# Redesigning a minibinder for cofilin

The target is cofilin/actin-depolymerizing factor from *Anaeramoeba ignava*.

Target sequence: MDAGIRAEDECIKKFNEFKMGNSISYLIYRLSDDLKRIIIEKIGEKEETFEDFVSSFPDESCRYGVYCVNYEIDDGSKRSKIVFFSWNPEKAPTKEKMLFASSRSNFKKQLVGLSVEFAVSDKNEFMIENVIEKVTSKFK

Starting binder: DEEEEEEDREMVEIGLQLFKKYLDEEDFQALLRVFRGRSEEGAERFKRRLKRMAERNGDADAQEAVQIFDEVWDYVLRVSDEDLDAAIRAVQ

Folding the sequences together gives this model.
């Protein structure tokens, strides 16, 4: 049995637009105020940076996020991987943390094409170098 | 009140489902004994066990279990023995 939290259809629709196009740089998801649905909080504009993405995660509430990480391998080839972020900060309410934990697996399954999951609870760990390391450790 | 008590029982149930997903049967039964005993020392010992498992395993489920342990424990301490038993029955 899960918590019964359902993602709004828009969450999946915008993820597919993010995945298939170049107009969205990232997505931020949150729980609705009644704690029954996952909804989009923010759609990153094309020119926004990873730092803008990180700044969108509040210190006192949980979020999910997706960001497309670009990197270069040894032969000069460029790679892109979509990373799923789970933000669970210490100051978030206990109930919110539990509901985010219980919803994570089912929500991720609806976002087809995720490469890597990055769990983070502290902005000091929320650095592009750490994300790239996680990606490259899984993919040669 | 009754509404708050029902909510707390539901959150215990959610927490138990998460741990049942992450732990094998032997470890899950050990967790249930800790929760029924309501012992802070037992809870701390079990949390340390979870941390060692997460360090060894390293997957997202293990990290999640450690991360939410204190939150679930807080709810366990708030519910009656009857509600804890009901939540345990519901997840088995």
């Amino acid at each position: 049995m899960d918590a019964g939290i359902r993602a709004e259809d828009e969450c999946i629709k915008k993820f597919n637009e993010f995945k298939m196009g170049n107009s969205i740089s990232y997505l931020i998801y949150r729980l609705s105020d009644d704690l029954k649905r996952i909804i989009i909080e923010k759609i990153g504009e094309k020119e926004e940076t990873f730092e803008d993405f990180v700044s969108s995660f509040p210190d006192e509430s949980c979020r999910y996020g997706v960001y497309c990480v670009n990197y270069e391998i040894d032969d000069g080839s460029k790679r892109s991987k979509i990373v799923f972020f789970s933000w669970n900060p210490e100051k978030a309410p206990t109930k919110e943390k539990m509901l985010f934990a219980s919803s994570r697996s089912n929500f991720k399954k609806q976002l087809v094409g995720l490469s890597v999951e990055f769990a983070v609870s502290d902005k000091n760990e929320f650095m592009i170098e750490n994300v790239i390391e996680k990606v490259t450790s899984k993919f040669k | 009140d009754e509404e708050e008590e029902e909510e707390d029982r539901e959150m215990v149930e959610i927490g138990l489902q998460l741990f049942k997903k992450y732990l094998d049967e032997e470890d899950f039964q050990a967790l249930l004994r800790v929760f029924r005993g309501r012992s802070e020392e037992g809870a701390e010992r079990f949390k340390r066990r979870l941390k060692r498992m997460a360090e060894r395993n390293g997957d997202a489920d293990a990290q999640e279990a450690v991360q939410i342990f204190d939150e679930v424990w807080d709810y366990v301490l708030r519910v009656s023995d009857e509600d804890l038993d009901a939540a345990i029955r519901a997840v088995q």

Every structure and outcome here is computed, not measured in an experiment.

## 1. Position 60

The change is A to L at position 60, a binder loop residue that grazes the target's R104 and E117. Under this change, predicted binding is worse. No reliable complex emerges, so the cause is unclear.

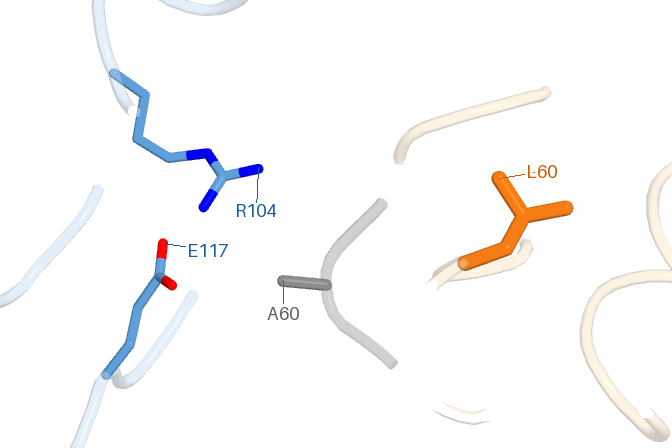
A to L at position 60 on the earlier pose, with the old side chain gray, the new orange, and target R104 and E117 blue. Dashes in these pictures mark polar contacts in a single prediction; the text goes by what most predictions agree on, which may be fewer bonds.

## 2. Positions 68, 71 and 72

Helix 4 takes I to F at position 68, E to F at 71 and V to L at 72. On the target, the isoleucine brushes K97 and A101, the glutamate meets T94 and M98 and salt-bridges K97, and the valine touches M98. This variant is predicted to be a far worse binder. Its placement is uncertain, and added bulk or lost charge could be responsible.

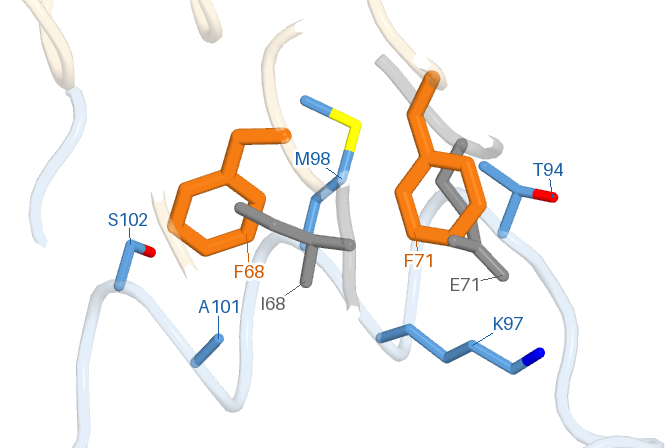
Phenylalanines at 68 and 71, with target T94, K97, M98, A101 and S102.

## 3. Positions 18 and 71

L to N at position 18 replaces a helix 1 contact with target A101 and S102, while E to R at 71 reverses the charge facing target K97. Predicted binding worsens sharply. The binder finds no dependable position, perhaps through charge repulsion or lost nonpolar contact.

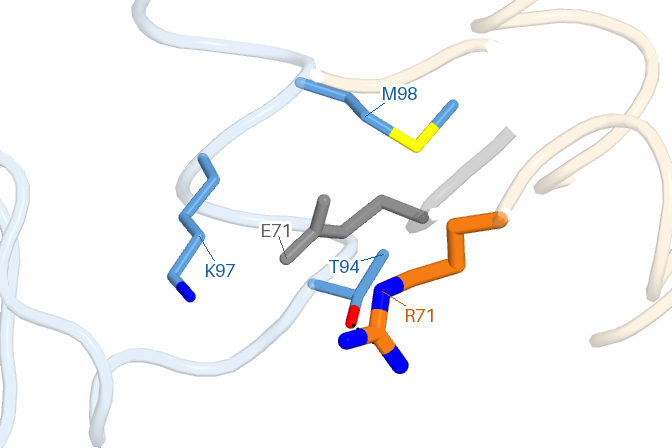
E to R at position 71, with target T94, K97 and M98.

## 4. Position 68

I to M at position 68 alters a light contact with target K97 and A101. It renders the binder less potent in the prediction. No trustworthy contacts explain this, though isoleucine's compact, branched shape may matter.

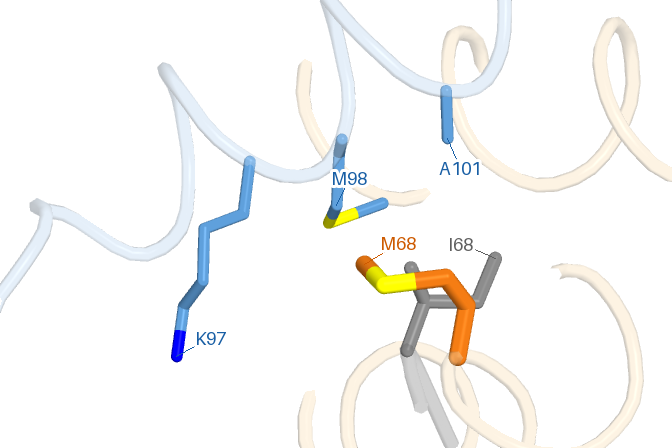
I to M at position 68, with target K97, M98 and A101.

## 5. Positions 1, 60 and 64

This variant combines D to S at position 1, A to L at 60 and E to D at 64. Binder D1 has no steady contact, A60 grazes target R104 and E117, and the helix 4 glutamate touches target A101 and salt-bridges R104. Carrying all three, the binder is predicted to be stronger, and it becomes the working design.

The binder shifts. Its D64 keeps the glutamate's contacts and also rests against target R104, its L60 skims target A101 and S102, and S1 stays uninvolved. Binder I14 moves from target A3 to K95 and M98, while binder E7 loses its bridge to K95. The shorter acid may favor this seating, but no change can be credited alone.

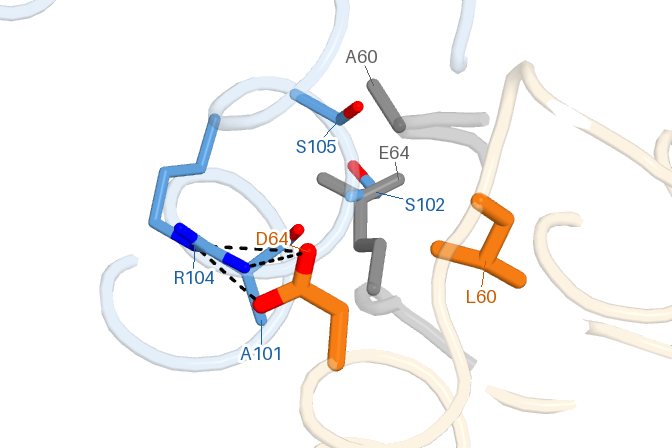
E to D at 64 and A to L at 60, the old binder overlaid on the new pose, with target A101, S102, R104 and S105.

## 6. Position 75

Y to A at position 75 removes a helix 4 side chain that lies against target T94 and hydrogen-bonds to it. In silico, affinity declines steeply. No convincing complex forms, suggesting that the tyrosine is an anchor.

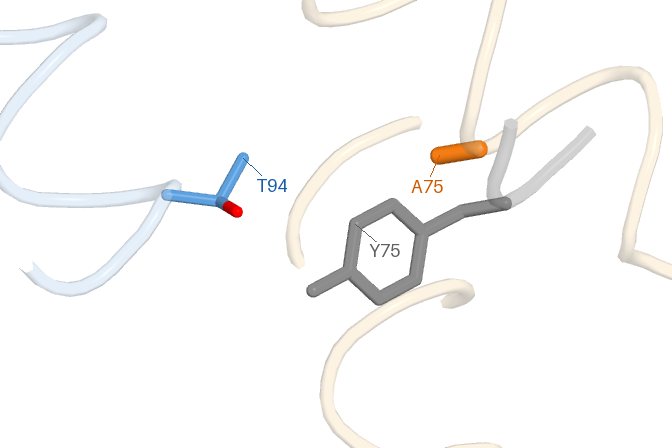
Y to A at position 75, with target T94.

## 7. Position 67

Q to E at position 67 charges a helix 4 residue resting on target A101. Under this change, modelled binding is far worse. The contacts are unresolved, but stripping water from a charge beside alanine is plausibly costly.

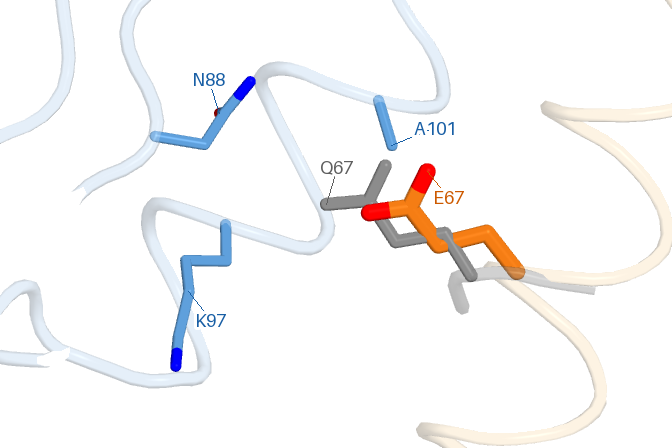
Q to E at position 67, with target N88, K97 and A101.

## 8. Positions 15 and 67

G to M at position 15 accompanies Q to I at 67. The glycine, in helix 1, just reaches target M98, and the glutamine meets target A101. The variant is a much worse predicted binder, with no settled placement. Methionine may crowd the interface, or beta-branched isoleucine may suit the helix poorly.

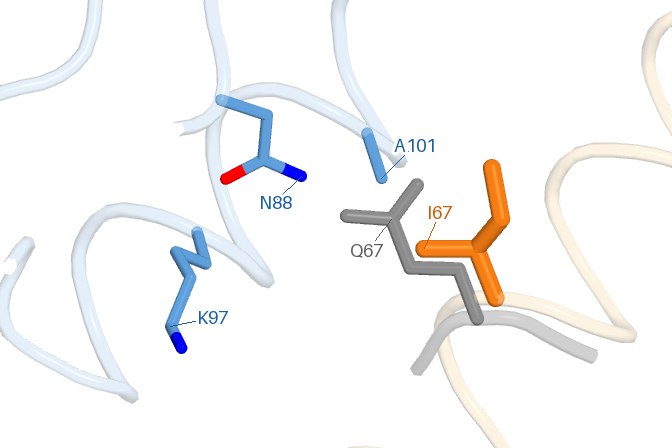
Q to I at position 67, with target N88, K97 and A101.

## 9. Position 67

Q to L at position 67 replaces the same contact with target A101. Predicted binding improves, making this the working design. Leucine touches target K97 as well as A101, and binder E71 gains a hydrogen bond to target T94. A nonpolar side chain probably suits alanine's methyl group and lysine's hydrocarbon stem.

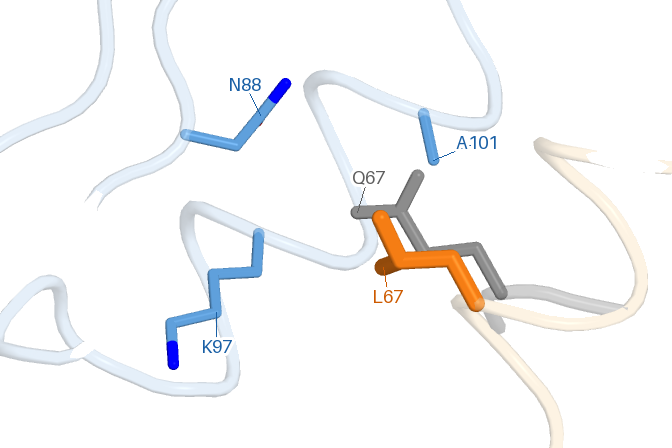
Q to L at position 67, with target N88, K97 and A101.

## 10. Positions 17 and 71

Q to N at position 17 shortens a helix 1 contact with target M1. E to F at 71 replaces the acid that bonds to target T94 and K97 and touches M98. Together they render the modelled binder less potent. Asparagine finds no steady partner, while the ring touches the acid's neighbors without its polar bonds, a likely cost.

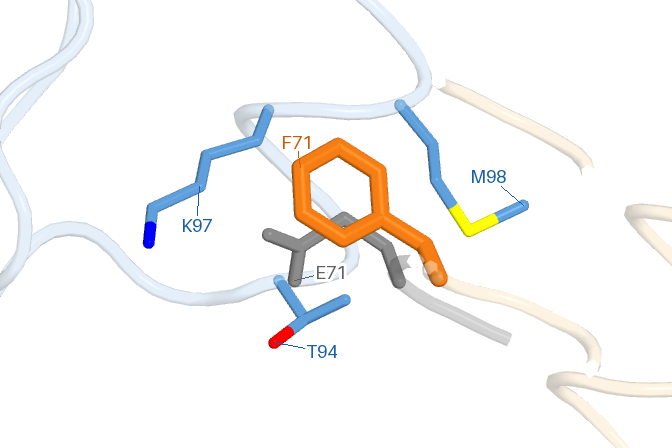
E to F at position 71, with target T94, K97 and M98.

## 11. Position 21

K to R at position 21 alters a helix 1 residue that skims target G4. Carrying arginine, the binder is expected to be about as strong, and the working design keeps lysine. A new hydrogen bond to the backbone of target D2 apparently adds little.

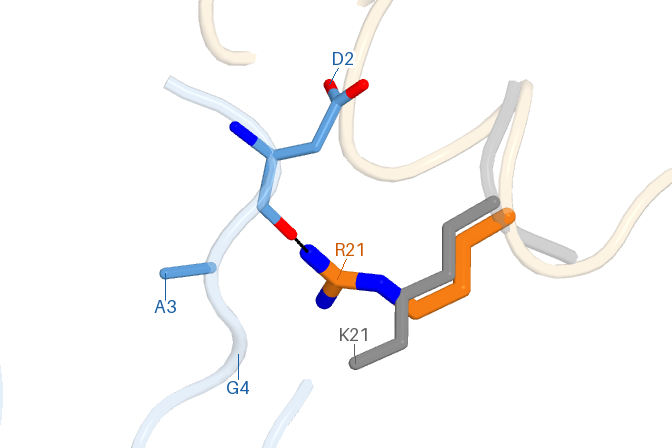
K to R at position 21, with target D2, A3 and G4.

## 12. Position 71

E to F at position 71 now comes alone, replacing the acid beside target T94, K97 and M98. In silico, affinity declines. The ring keeps those neighbors but loses the hydrogen bond and salt bridge, and binder L67 comes off target K97 and A101. Nonpolar contact seems a poor substitute for charge pairing here.

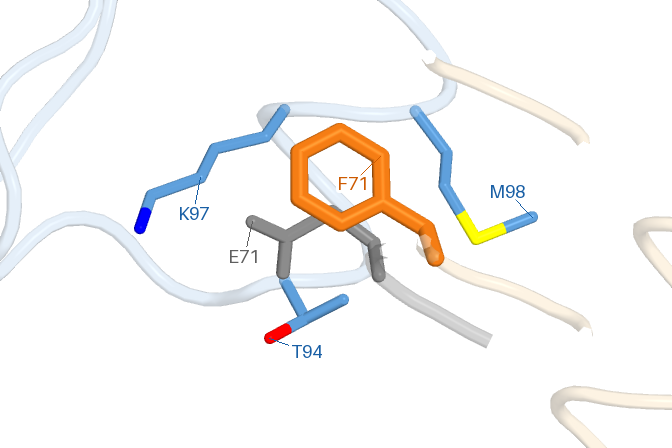
E to F at position 71, with target T94, K97 and M98.

## 13. Position 18

L to F at position 18 enlarges a side chain lying on target M98 and S102. Under this change, computed binding is worse. The ring keeps only S102, and contacts rearrange elsewhere, suggesting that it cannot fit against M98 as leucine does.

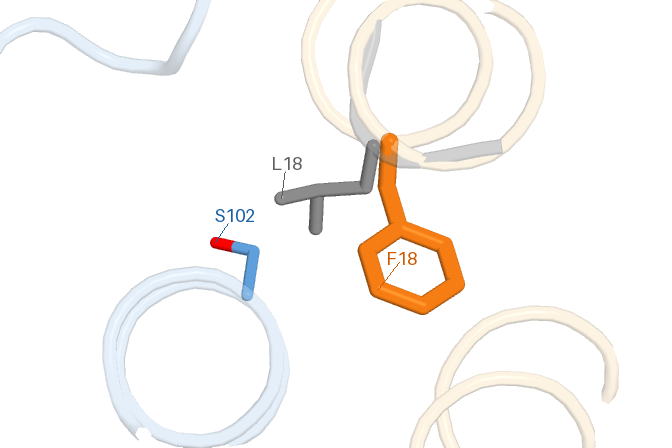
L to F at position 18, the old binder overlaid on the new pose, with target S102.

## 14. Positions 17, 18 and 22

Helix 1 takes Q to N at position 17, L to F at 18 and Y to K at 22. On the target, the glutamine touches M1, the leucine M98 and S102, and the tyrosine just reaches S102. This is a far worse predicted binder than the working design. Asparagine meets target D2, lysine grazes S105, and phenylalanine again misses M98. The drop exceeds that for phenylalanine alone, so at least one other change probably contributes.

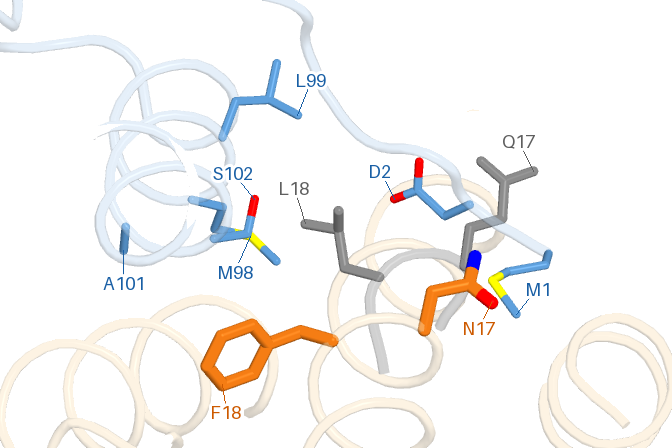
L to F at 18 and Q to N at 17, with target M1, D2, M98, L99, A101 and S102.

## 15. Positions 18 and 64

L to S at position 18 shrinks the residue against target M98 and S102, and D to A at 64 removes the acid that touches target A101 and pairs with R104. Predicted binding worsens greatly. The binder shifts, with serine keeping only S102 and alanine scarcely reaching A101 and R104. Lost nonpolar contact and the missing salt bridge could both matter.

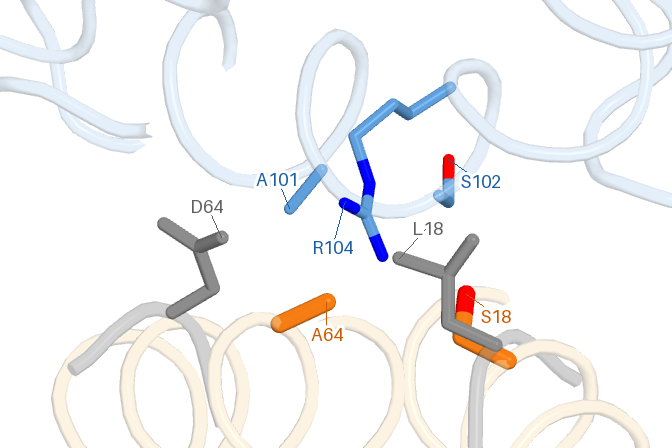
L to S at 18 and D to A at 64, the old binder overlaid on the new pose, with target A101, S102 and R104.

## 16. Positions 11 and 15

In helix 1, M to L at position 11 joins G to A at 15. The methionine touches target T94 and K95, and the glycine grazes target M98. The pair renders the binder more potent in the prediction and enters the working design.

Leucine adds target M98 to its contacts, as does binder V72, although binder E71 loses its hydrogen bond to target T94. Alanine still only grazes M98. Better enclosure of M98 or a steadier helix could explain the gain.

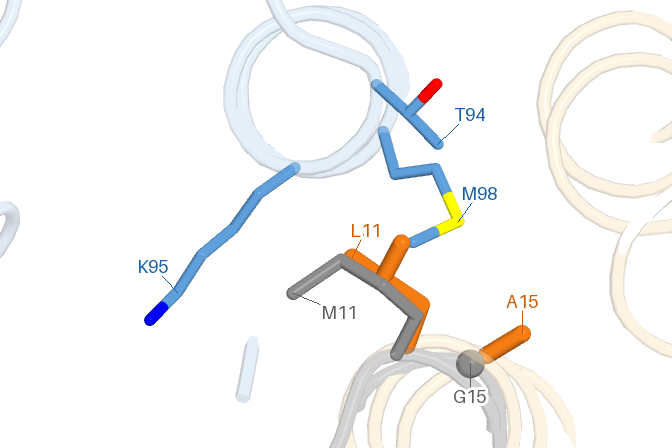
M to L at 11 and G to A at 15, with target T94, K95 and M98.

## 17. Position 71

E to F at position 71 returns, replacing a glutamate that now leans on and salt-bridges target K97. Carrying it, the binder is predicted to be weaker. The ring meets target K97 and M98, but binder L18 loses M98. The missing bridge is again a likely cause.

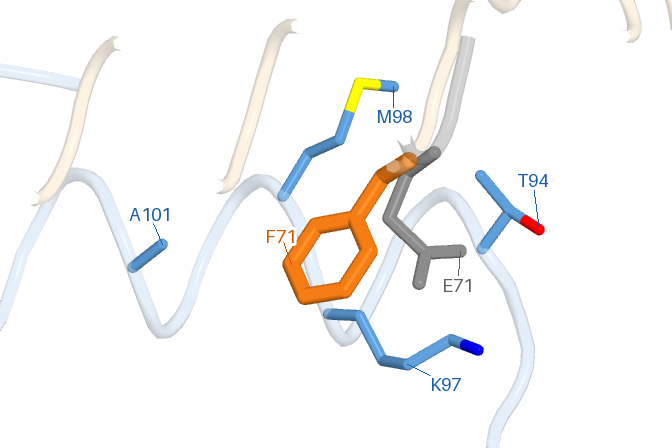
E to F at position 71, with target T94, K97, M98 and A101.

## 18. Positions 61, 68 and 71

The changes are D to Y at loop position 61, I to L at 68 and E to D at 71. The old acids pair with target R104 and K97 respectively, and the isoleucine covers target M98, A101 and S102. In silico, affinity falls a long way. With no reliable structure, disrupted salt bridges and altered shape are both possible causes.

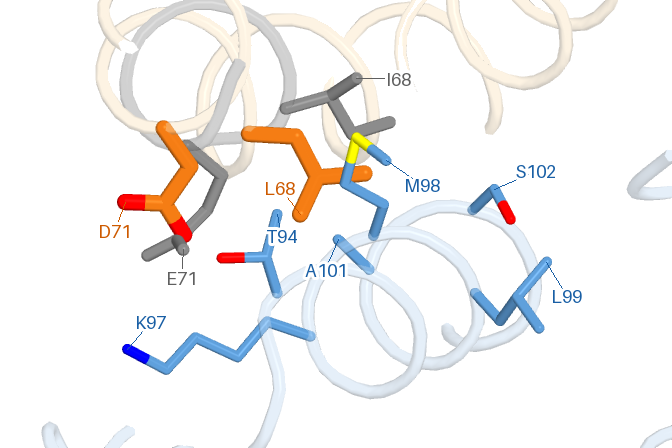
I to L at 68 and E to D at 71 on the earlier pose, with target T94, K97, M98, L99, A101 and S102.

## 19. Positions 17 and 72

Q to N at position 17 comes with V to G at 72. The glutamine brushes target M1, and the valine rests on target M98. Under these changes, predicted binding is worse. Asparagine has no steady contact, glycine hardly reaches M98, and binder L11 loses it too. Glycine may leave a gap or loosen helix 4.

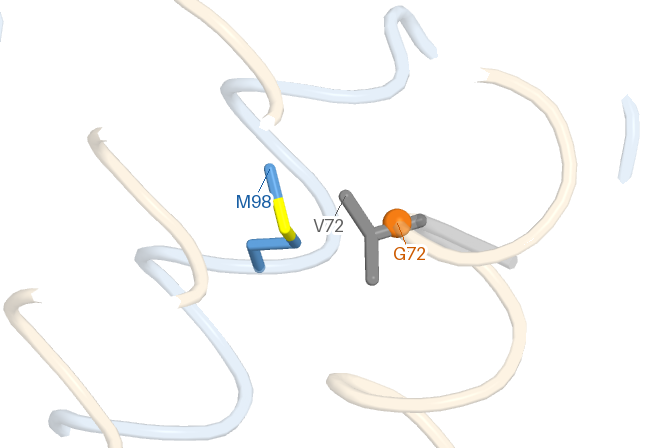
V to G at position 72, with target M98.

## The final design

The best design is variant 16, predicted to bind far better than the start. It carries D to S at position 1, M to L at 11, G to A at 15, A to L at 60, E to D at 64 and Q to L at 67.

Final binder: SEEEEEEDRELVEIALQLFKKYLDEEDFQALLRVFRGRSEEGAERFKRRLKRMAERNGDLDAQDAVLIFDEVWDYVLRVSDEDLDAAIRAVQ

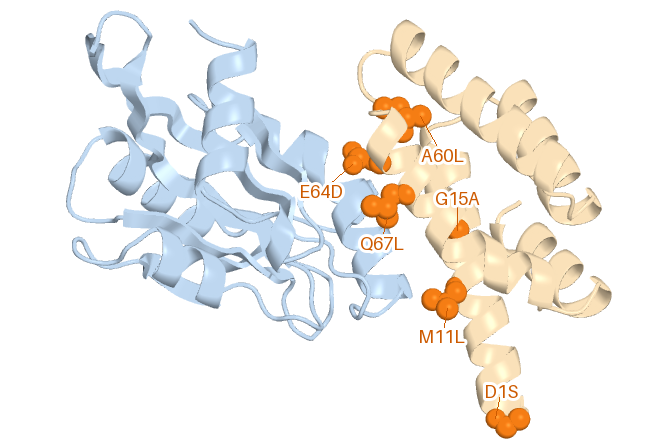
The final complex, with the target pale blue, the binder pale orange and changed side chains as orange spheres.

## What this target wants

The predictions favor aliphatic side chains around the target's M98, supplied by binder L11, I14, L18, I68 and V72. Leucine also suits binder position 67, against target K97, and binder Y75 offers a ring and a hydrogen bond to target T94.

Around this core, the favored design sets acids against the target's positive charges: binder E71 with target K97, and binder D61 and D64 with target R104. Binder E10 and D59 pair with target K95 and K109, though neither is varied here.

The predictions argue against phenylalanine at binder positions 18 or 71, glutamate at 67, methionine at 68 and alanine at 75. Bulk at 15, loss of the acid at 64 and glycine at 72 also look unfavorable, but that evidence comes only from combined changes.